The target is the ATP-dependent Clp protease adapter protein ClpS from the Rhizobium/Agrobacterium group.

Target sequence: MADDTVIDPKTKSKPKLERPKLYKVILLNDDYTPREFVIMVLKAVFRMSEETGLRVMMTAHRLGSCVVVVCARDIAETKAKEATDLGKEAGFPLMFTTEPEE

Starting nanobody, numbered sequentially along the chain: QVQLQESGGGLVQPGGSLRLSCAASGSISSNNLMGWYRQTPGNQRELVATIIYDGRIYYADSLKGRFTISRENAENTVYLQMNSLKPEDTAIYYCKYLAFGFWESYSRYWGQGTQVTVSS

The predicted pose of the binder on its target:
């Protein structure tokens, strides 16, 4: 019937769609957790192959830490806690932390 | 899918010894950890000792030197030798089995517990 929308495309700014802020899960090195246990956790919680888990563990040993995965905050925090808790249950000081990706 | 059968608990005098055993059966994984926890009334279960399928061991610091964990992989059985027992060791001892798989897969199983009582 009536077309009263003549020209307004410039005044309609869409809300800026921000990508969700991503978080790193980081494996921290320690001198007490057995290598084989670290690899088992990496495989079970983070879906790594044995080869990838070994590389991550060796990197953490060499450099003090290693990024394991980058994902949404809730997932990163949940997986970091799950992996850290597996270490605690076994009596090891295994630690996974999270931090924002910049 | 894993069943745990504990045995070896009982009443013992201070300074005595007991040997606990826990046999796992069912769907046994090749990547596993077995261990012992204990619990006194009103407290959380505390870790006593763990042993990984490859023989690596952890002991709680307060128990180091008195308790020895070992495992027999062919029988999927873990043992806890407890020596120089003290009244403070009185607790229910639980066997734990932790299975690791691929693809975000791991499972926890607990035994029903065996009572250890150390009293004069």
């Amino acid at each position: 019937m009536a077309d009263d929308t003549v020209i307004d495309p410039k005044t309609k700014s869409k809300p800026k769609l921000e990508r969700p802020k991503l978080y790193k899960v980081i494996l921290l090195n320690d001198d007490y957790t057995p290598r084989e246990f670290v690899i088992m956790v990496l495989k079970a919680v983070f879906r790594m192959s044995e080869e990838t888990g070994l590389r991550v563990m060796m990197t953490a040993h060499r450099l003090g830490s290693c990024v394991v995965v980058v994902c949404a905050r809730d997932i990163a925090e949940t997986k970091a806690k799950e992996a850290t808790d597996l270490g605690k249950e076994a009596g090891f000081p295994l630690m996974f932390t999270t931090e924002p990706e910049e | 899918q894993v069943q745990l059968q504990e045995s070896g608990g009982g009443l013992v005098q201070p300074g005595g010894s007991l040997r606990l055993s826990c046999a796992a059966s069912g769907s046994i994984s090749s990547n596993n950890l077995m261990g012992w926890y204990r619990q006194t009334p009103g407290n959380q279960r505390e870790l006593v000792a763990t042993i990984i399928y490859d023989g690596r061991i952890y002991y709680a610091d307060s128990l180091k030197g008195r308790f020895t964990i070992s495992r027999e992989n062919a029988e999927n059985t873990v043992y806890l030798q407890m020596n120089s027992l003290k009244p403070e060791d009185t607790a229910i001892y639980y066997c734990k089995y932790l299975a690791f798989g691929f693809w975000e897969s791991y499972s926890r199983y607990w035994g029903q517990g065996t009572q250890v009582t150390v009293s004069s």

All structures and binding effects described here are computed predictions, and none has been tested by experiment.

The first design combines I52F, K96D and F102L, and ranks lower than the starting nanobody, its parent. In the parent, CDR2 Ile52 rests against target Pro34, Phe37 and Phe92, CDR3 Lys96 forms a salt bridge with target Glu89, and CDR3 Phe102 has no steady partner. The variant cannot be placed reliably. Repulsion between the new aspartate and that glutamate is plausible, but no single mutation can be blamed.

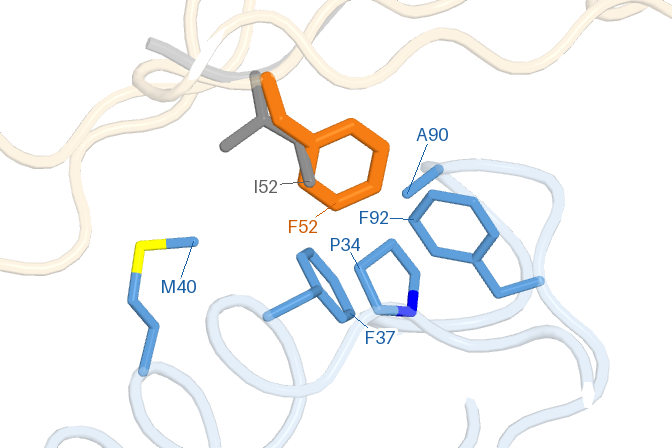
I52F overlaid on the parent's pose near target Pro34, Phe37 and Phe92, with the old side chain gray, the new one orange and target residues blue. Only one of the repeated predictions is pictured each time, with dashes for its possible hydrogen bonds; the text counts only contacts that most of the models share.

With Y58A in CDR2, predicted affinity increases. The tyrosine touched target Gly91, whereas alanine meets both Gly91 and Phe92, suggesting that a small side chain fits this target loop more closely. The mutation is kept, although binder Glu104 loses its contacts with target Ala44, Val45 and Lys79.

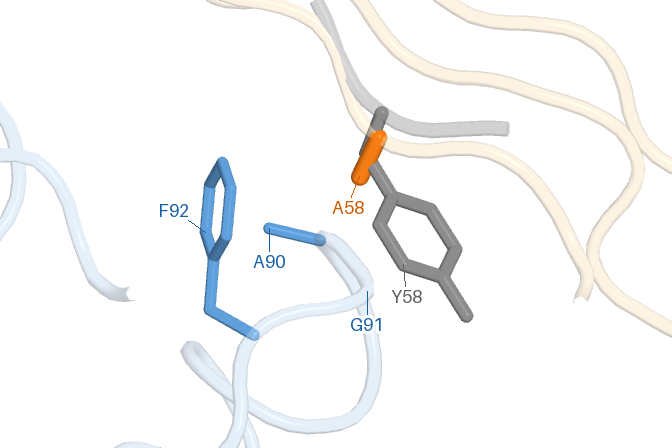
Y58A beside target Ala90, Gly91 and Phe92.

Pairing A58N with Y106I is inferior by the score. The asparagine adds a hydrogen bond to the backbone of target Gly91. In CDR3, isoleucine still touches target Ala44 and Leu86 but lacks the hydroxyl that let tyrosine bond to target Glu82, a loss that may outweigh the gain.

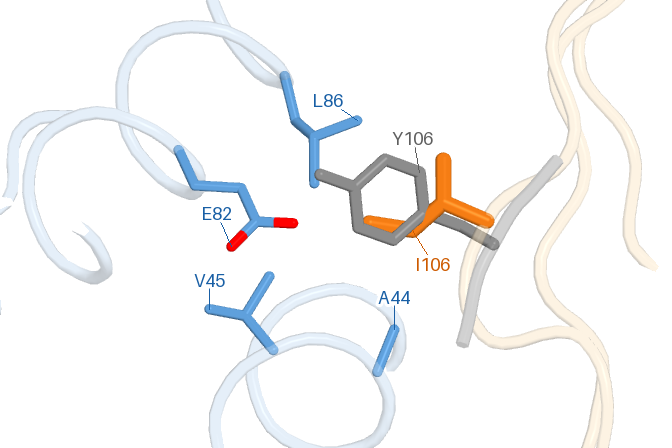
Y106I among target Ala44, Glu82 and Leu86.

D54S ranks higher and becomes the parent. CDR2 Asp54 held a negative charge close to target Glu36, and the neutral serine hydrogen-bonds to that glutamate instead. Trading repulsion for attraction probably explains the gain, even as binder Ile52 shifts from target Phe37 and Phe92 toward Glu36.

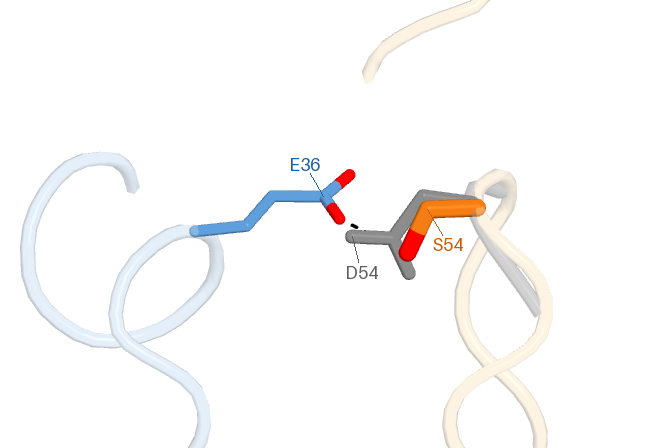
D54S next to target Glu36.

Predicted affinity decreases sharply with L98A. CDR3 Leu98 lay against target Leu86, which alanine seems too short to reach. The effect spreads: binder Asn31 leaves target Met40, and binder Tyr106 loses its contact with target Ala44 and its hydrogen bond to Glu82.

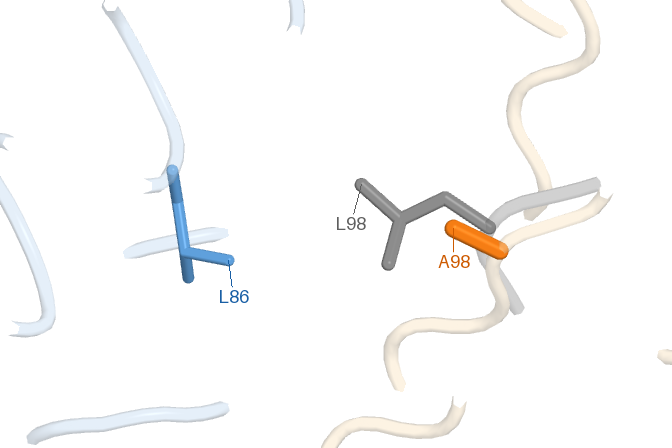
L98A opposite target Leu86.

A design carrying S54R, A58W and F100V ranks far lower. It enlarges two small CDR2 residues and shrinks CDR3 Phe100, which covered target Phe37, Met40 and Ala44. Crowding and lost hydrophobic contact could both contribute, but the modeled complex is too uncertain to tell.

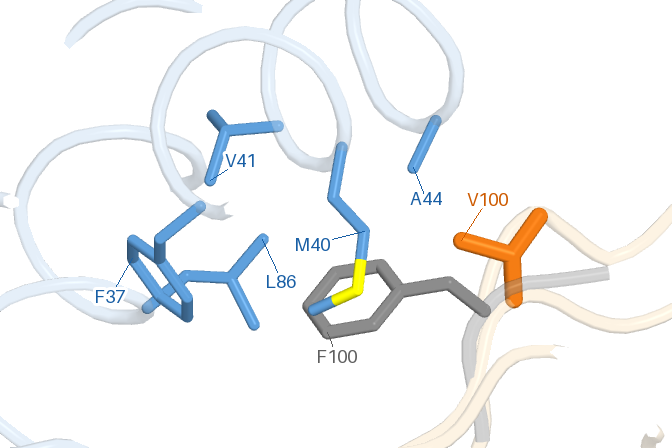
F100V near target Phe37, Met40 and Ala44.

L33V with L98R is far inferior by the score. In the parent, CDR1 Leu33 touches target Phe37 and Ala90, while binder Leu98 meets target Leu86. No dependable binding arrangement emerges for the variant. Burying arginine's charge against a leucine is probably costly, though the shorter valine may also matter.

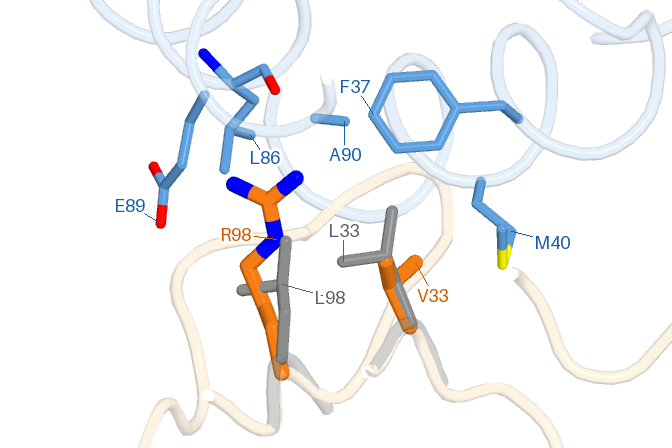
L33V and L98R overlaid on the parent's pose, with target Phe37, Leu86 and Ala90.

T50H alone ranks far lower. CDR2 Thr50 sits against target Ala90 and hydrogen-bonds to its backbone. With histidine the nanobody's placement becomes uncertain, perhaps because a ring cannot fit so close to the target's main chain.

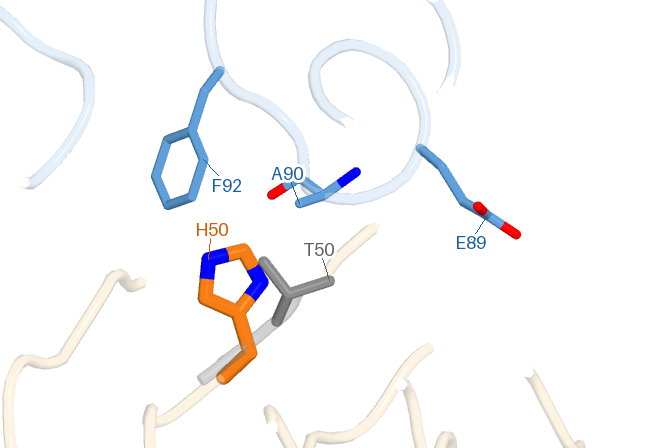
T50H by target Glu89, Ala90 and Phe92.

With T50S and E104G together, predicted affinity increases, and both are carried forward. Serine preserves threonine's packing and hydrogen bond at target Ala90, consistent with a need for a small hydroxyl-bearing residue. In CDR3, Glu104 leaned on target Arg47; glycine instead makes a backbone hydrogen bond with target Lys43, while binder Trp103 takes up the contact with the arginine. Either mutation could account for the gain.

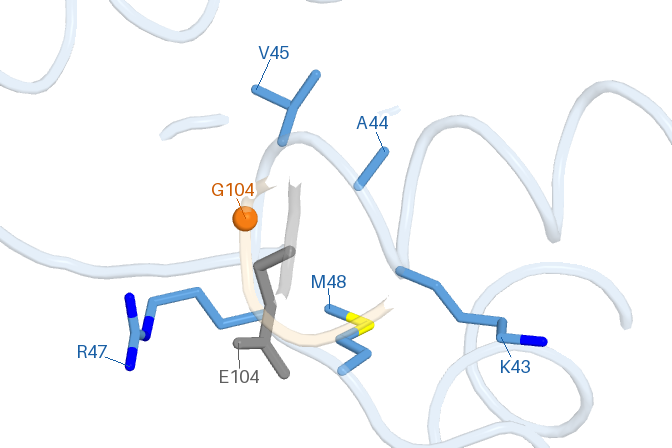
E104G alongside target Lys43, Ala44 and Arg47.

S30R plus F102E is superior by the score, giving a new parent. CDR3 Phe102 only grazed target Lys43, whereas glutamate forms a salt bridge with it, and binder Phe100 gains contact with target Val41. CDR1 Ser30 hardly reached target Glu36, and arginine finds no stable partner. The charge pair is the more visible explanation, but it was not tested alone.

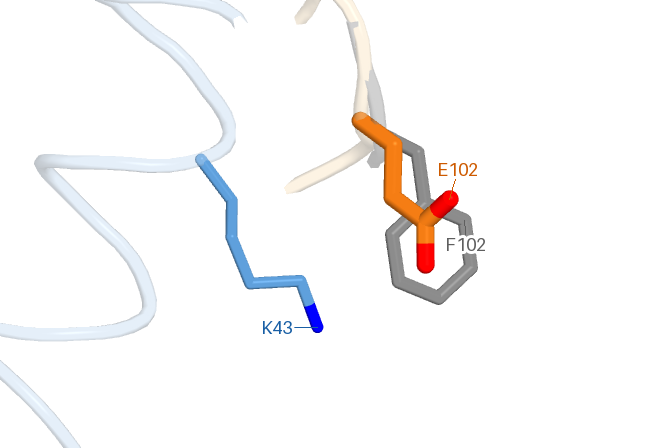
F102E facing target Lys43.

The combination of N31A, L98I and S105G ranks higher, and all three are retained. Each position keeps its partner: CDR1 Ala31 touches target Met40, CDR3 Ile98 touches target Leu86, and CDR3 Gly105 bonds backbone to backbone with target Ala44. Elsewhere, binder Ile52 regains target Phe37, and binder Phe100 exchanges target Val41 for Leu86. The hydrophobic surfaces may fit better, though the contacts single out no mutation.

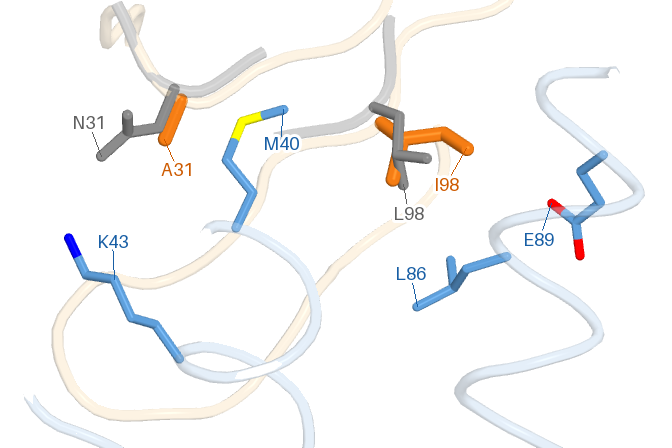
L98I and N31A with target Met40 and Leu86.

Predicted affinity decreases when S54H, F100Y and G105W are introduced together. Histidine keeps a hydrogen bond to target Glu36 but loses the backbone bond that serine also made. The other two positions keep their partners, yet binder Leu33 parts from target Phe37 and binder Ile98 from target Leu86. The added bulk may be displacing these neighbors.

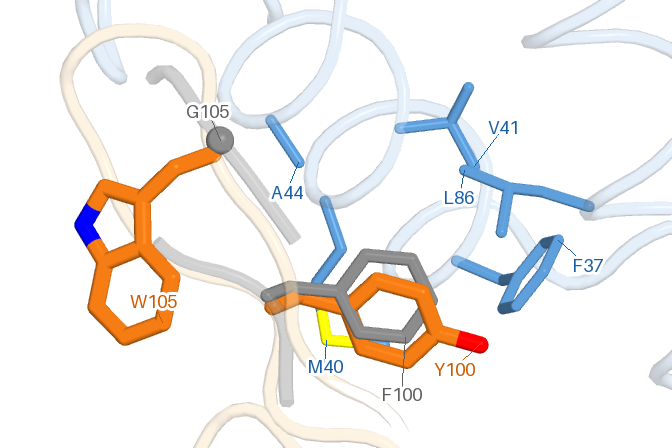
F100Y and G105W near target Phe37, Met40, Ala44 and Leu86.

I52M ranks about level with the parent and is not adopted. Like isoleucine, methionine touches target Pro34, Glu36 and Phe37, but it reaches target Phe92 in place of Met40. This CDR2 site appears to accept either flexible or branched aliphatic packing.

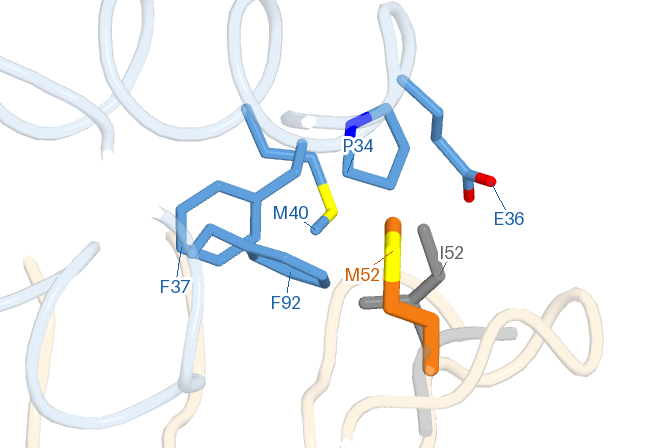
I52M among target Pro34, Glu36, Phe37, Met40 and Phe92.

The design with Y53I, S54A and F100I is inferior by the score. CDR2 Tyr53 had little contact to lose, but alanine gives up serine's hydrogen bonds to target Glu36. Binder Ile100 keeps target Met40 and Ala44 while missing Phe37 and Leu86. Both the polar and the hydrophobic losses probably count.

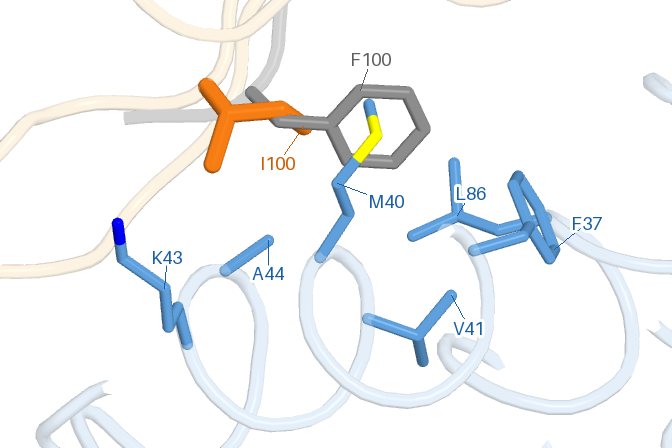
F100I beside target Phe37, Met40, Ala44 and Leu86.

I57K with G104Y leaves predicted affinity essentially unchanged, so the parent stands. CDR2 position 57 only skims target Phe92 with either side chain. Where glycine now made little contact, tyrosine lies against target Ala44, Val45 and Arg47 and hydrogen-bonds to target Lys79. However, binder Ile98 loses target Leu86, which may cancel the benefit.

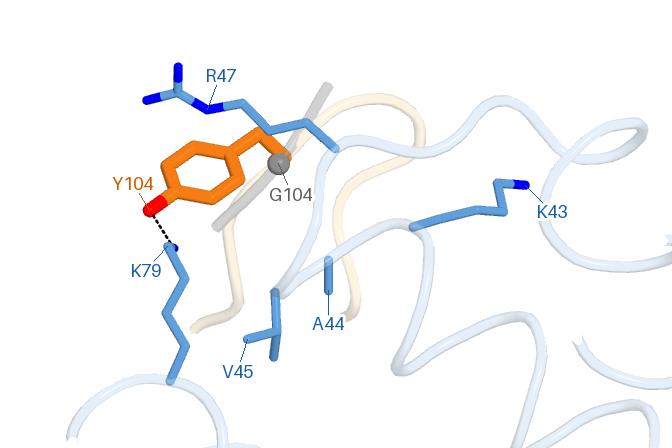
G104Y with target Ala44, Val45, Arg47 and Lys79.

A58M combined with K96R ranks lower. Methionine retains alanine's contacts with target Gly91 and Phe92, and arginine retains lysine's salt bridge with target Glu89. Binder Ile52 slips off target Phe37, possibly because of the larger side chains, but otherwise the contacts explain little.

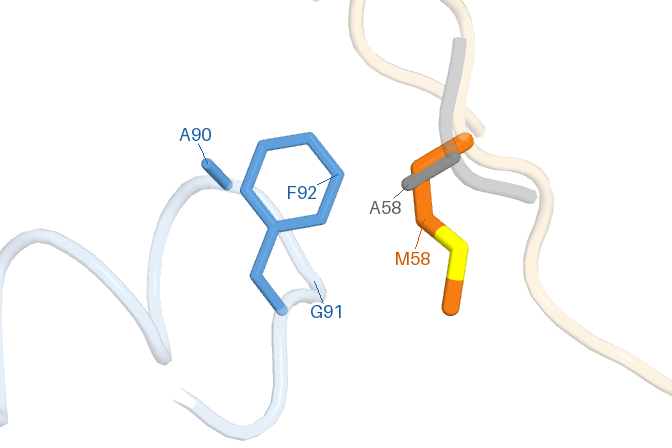
A58M next to target Ala90, Gly91 and Phe92.

With F100V on its own, predicted affinity decreases. Valine touches target Met40, Lys43 and Ala44 but does not span to target Phe37 and Leu86 as the ring did. Binder Ala31 and Ile52 also lose target Met40, and binder Ile98 loses target Leu86, suggesting that phenylalanine supports the packing around it.

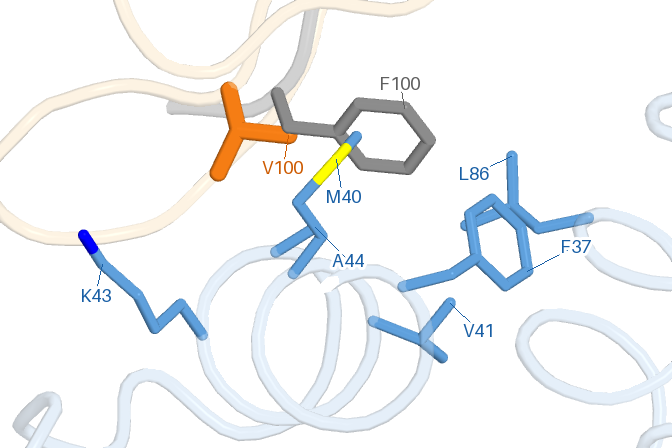
F100V among target Phe37, Met40, Lys43, Ala44 and Leu86.

The best design overall carries S30R, N31A, T50S, D54S, Y58A, L98I, F102E, E104G and S105G. It ranks far higher than the starting nanobody, and its interface is predicted with confidence.

Final sequence: QVQLQESGGGLVQPGGSLRLSCAASGSISRANLMGWYRQTPGNQRELVASIIYSGRIAYADSLKGRFTISRENAENTVYLQMNSLKPEDTAIYYCKYIAFGEWGGYSRYWGQGTQVTVSS

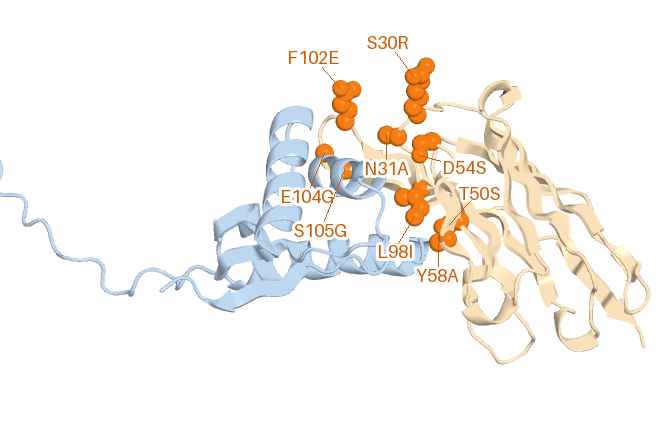
The whole final complex, with the target pale blue, the binder pale orange and side chains that differ from the start as orange spheres.

Against ClpS, the predictions favor a binder that covers the hydrophobic helical surface formed by target Phe37, Met40, Ala44, Leu86 and Ala90. On the nanobody, that means phenylalanine at 100, leucine or isoleucine at 98, and isoleucine or methionine at 52, supported by Leu33. Small residues are preferred in the CDR2 positions nearby: serine or threonine at 50 to bond with the backbone of target Ala90, serine at 54 for target Glu36, and alanine at 58 against target Gly91 and Phe92.

Polar contacts surround this patch. Binder Tyr37, Lys96 and Arg108 engage target Glu89, binder Tyr106 bonds to target Glu82, and the backbone of binder Gly105 pairs with target Ala44. Binder position 104 appears tolerant, and the salt bridge from binder Glu102 to target Lys43 is doubtful, since it does not persist in the final model. The predictions argue against acidic residues facing target Glu36 or, less certainly, Glu89. They also disfavor bulk at binder position 50 and probably 58, a truncated or probably a charged side chain at 98, and loss of the aromatic ring at 100.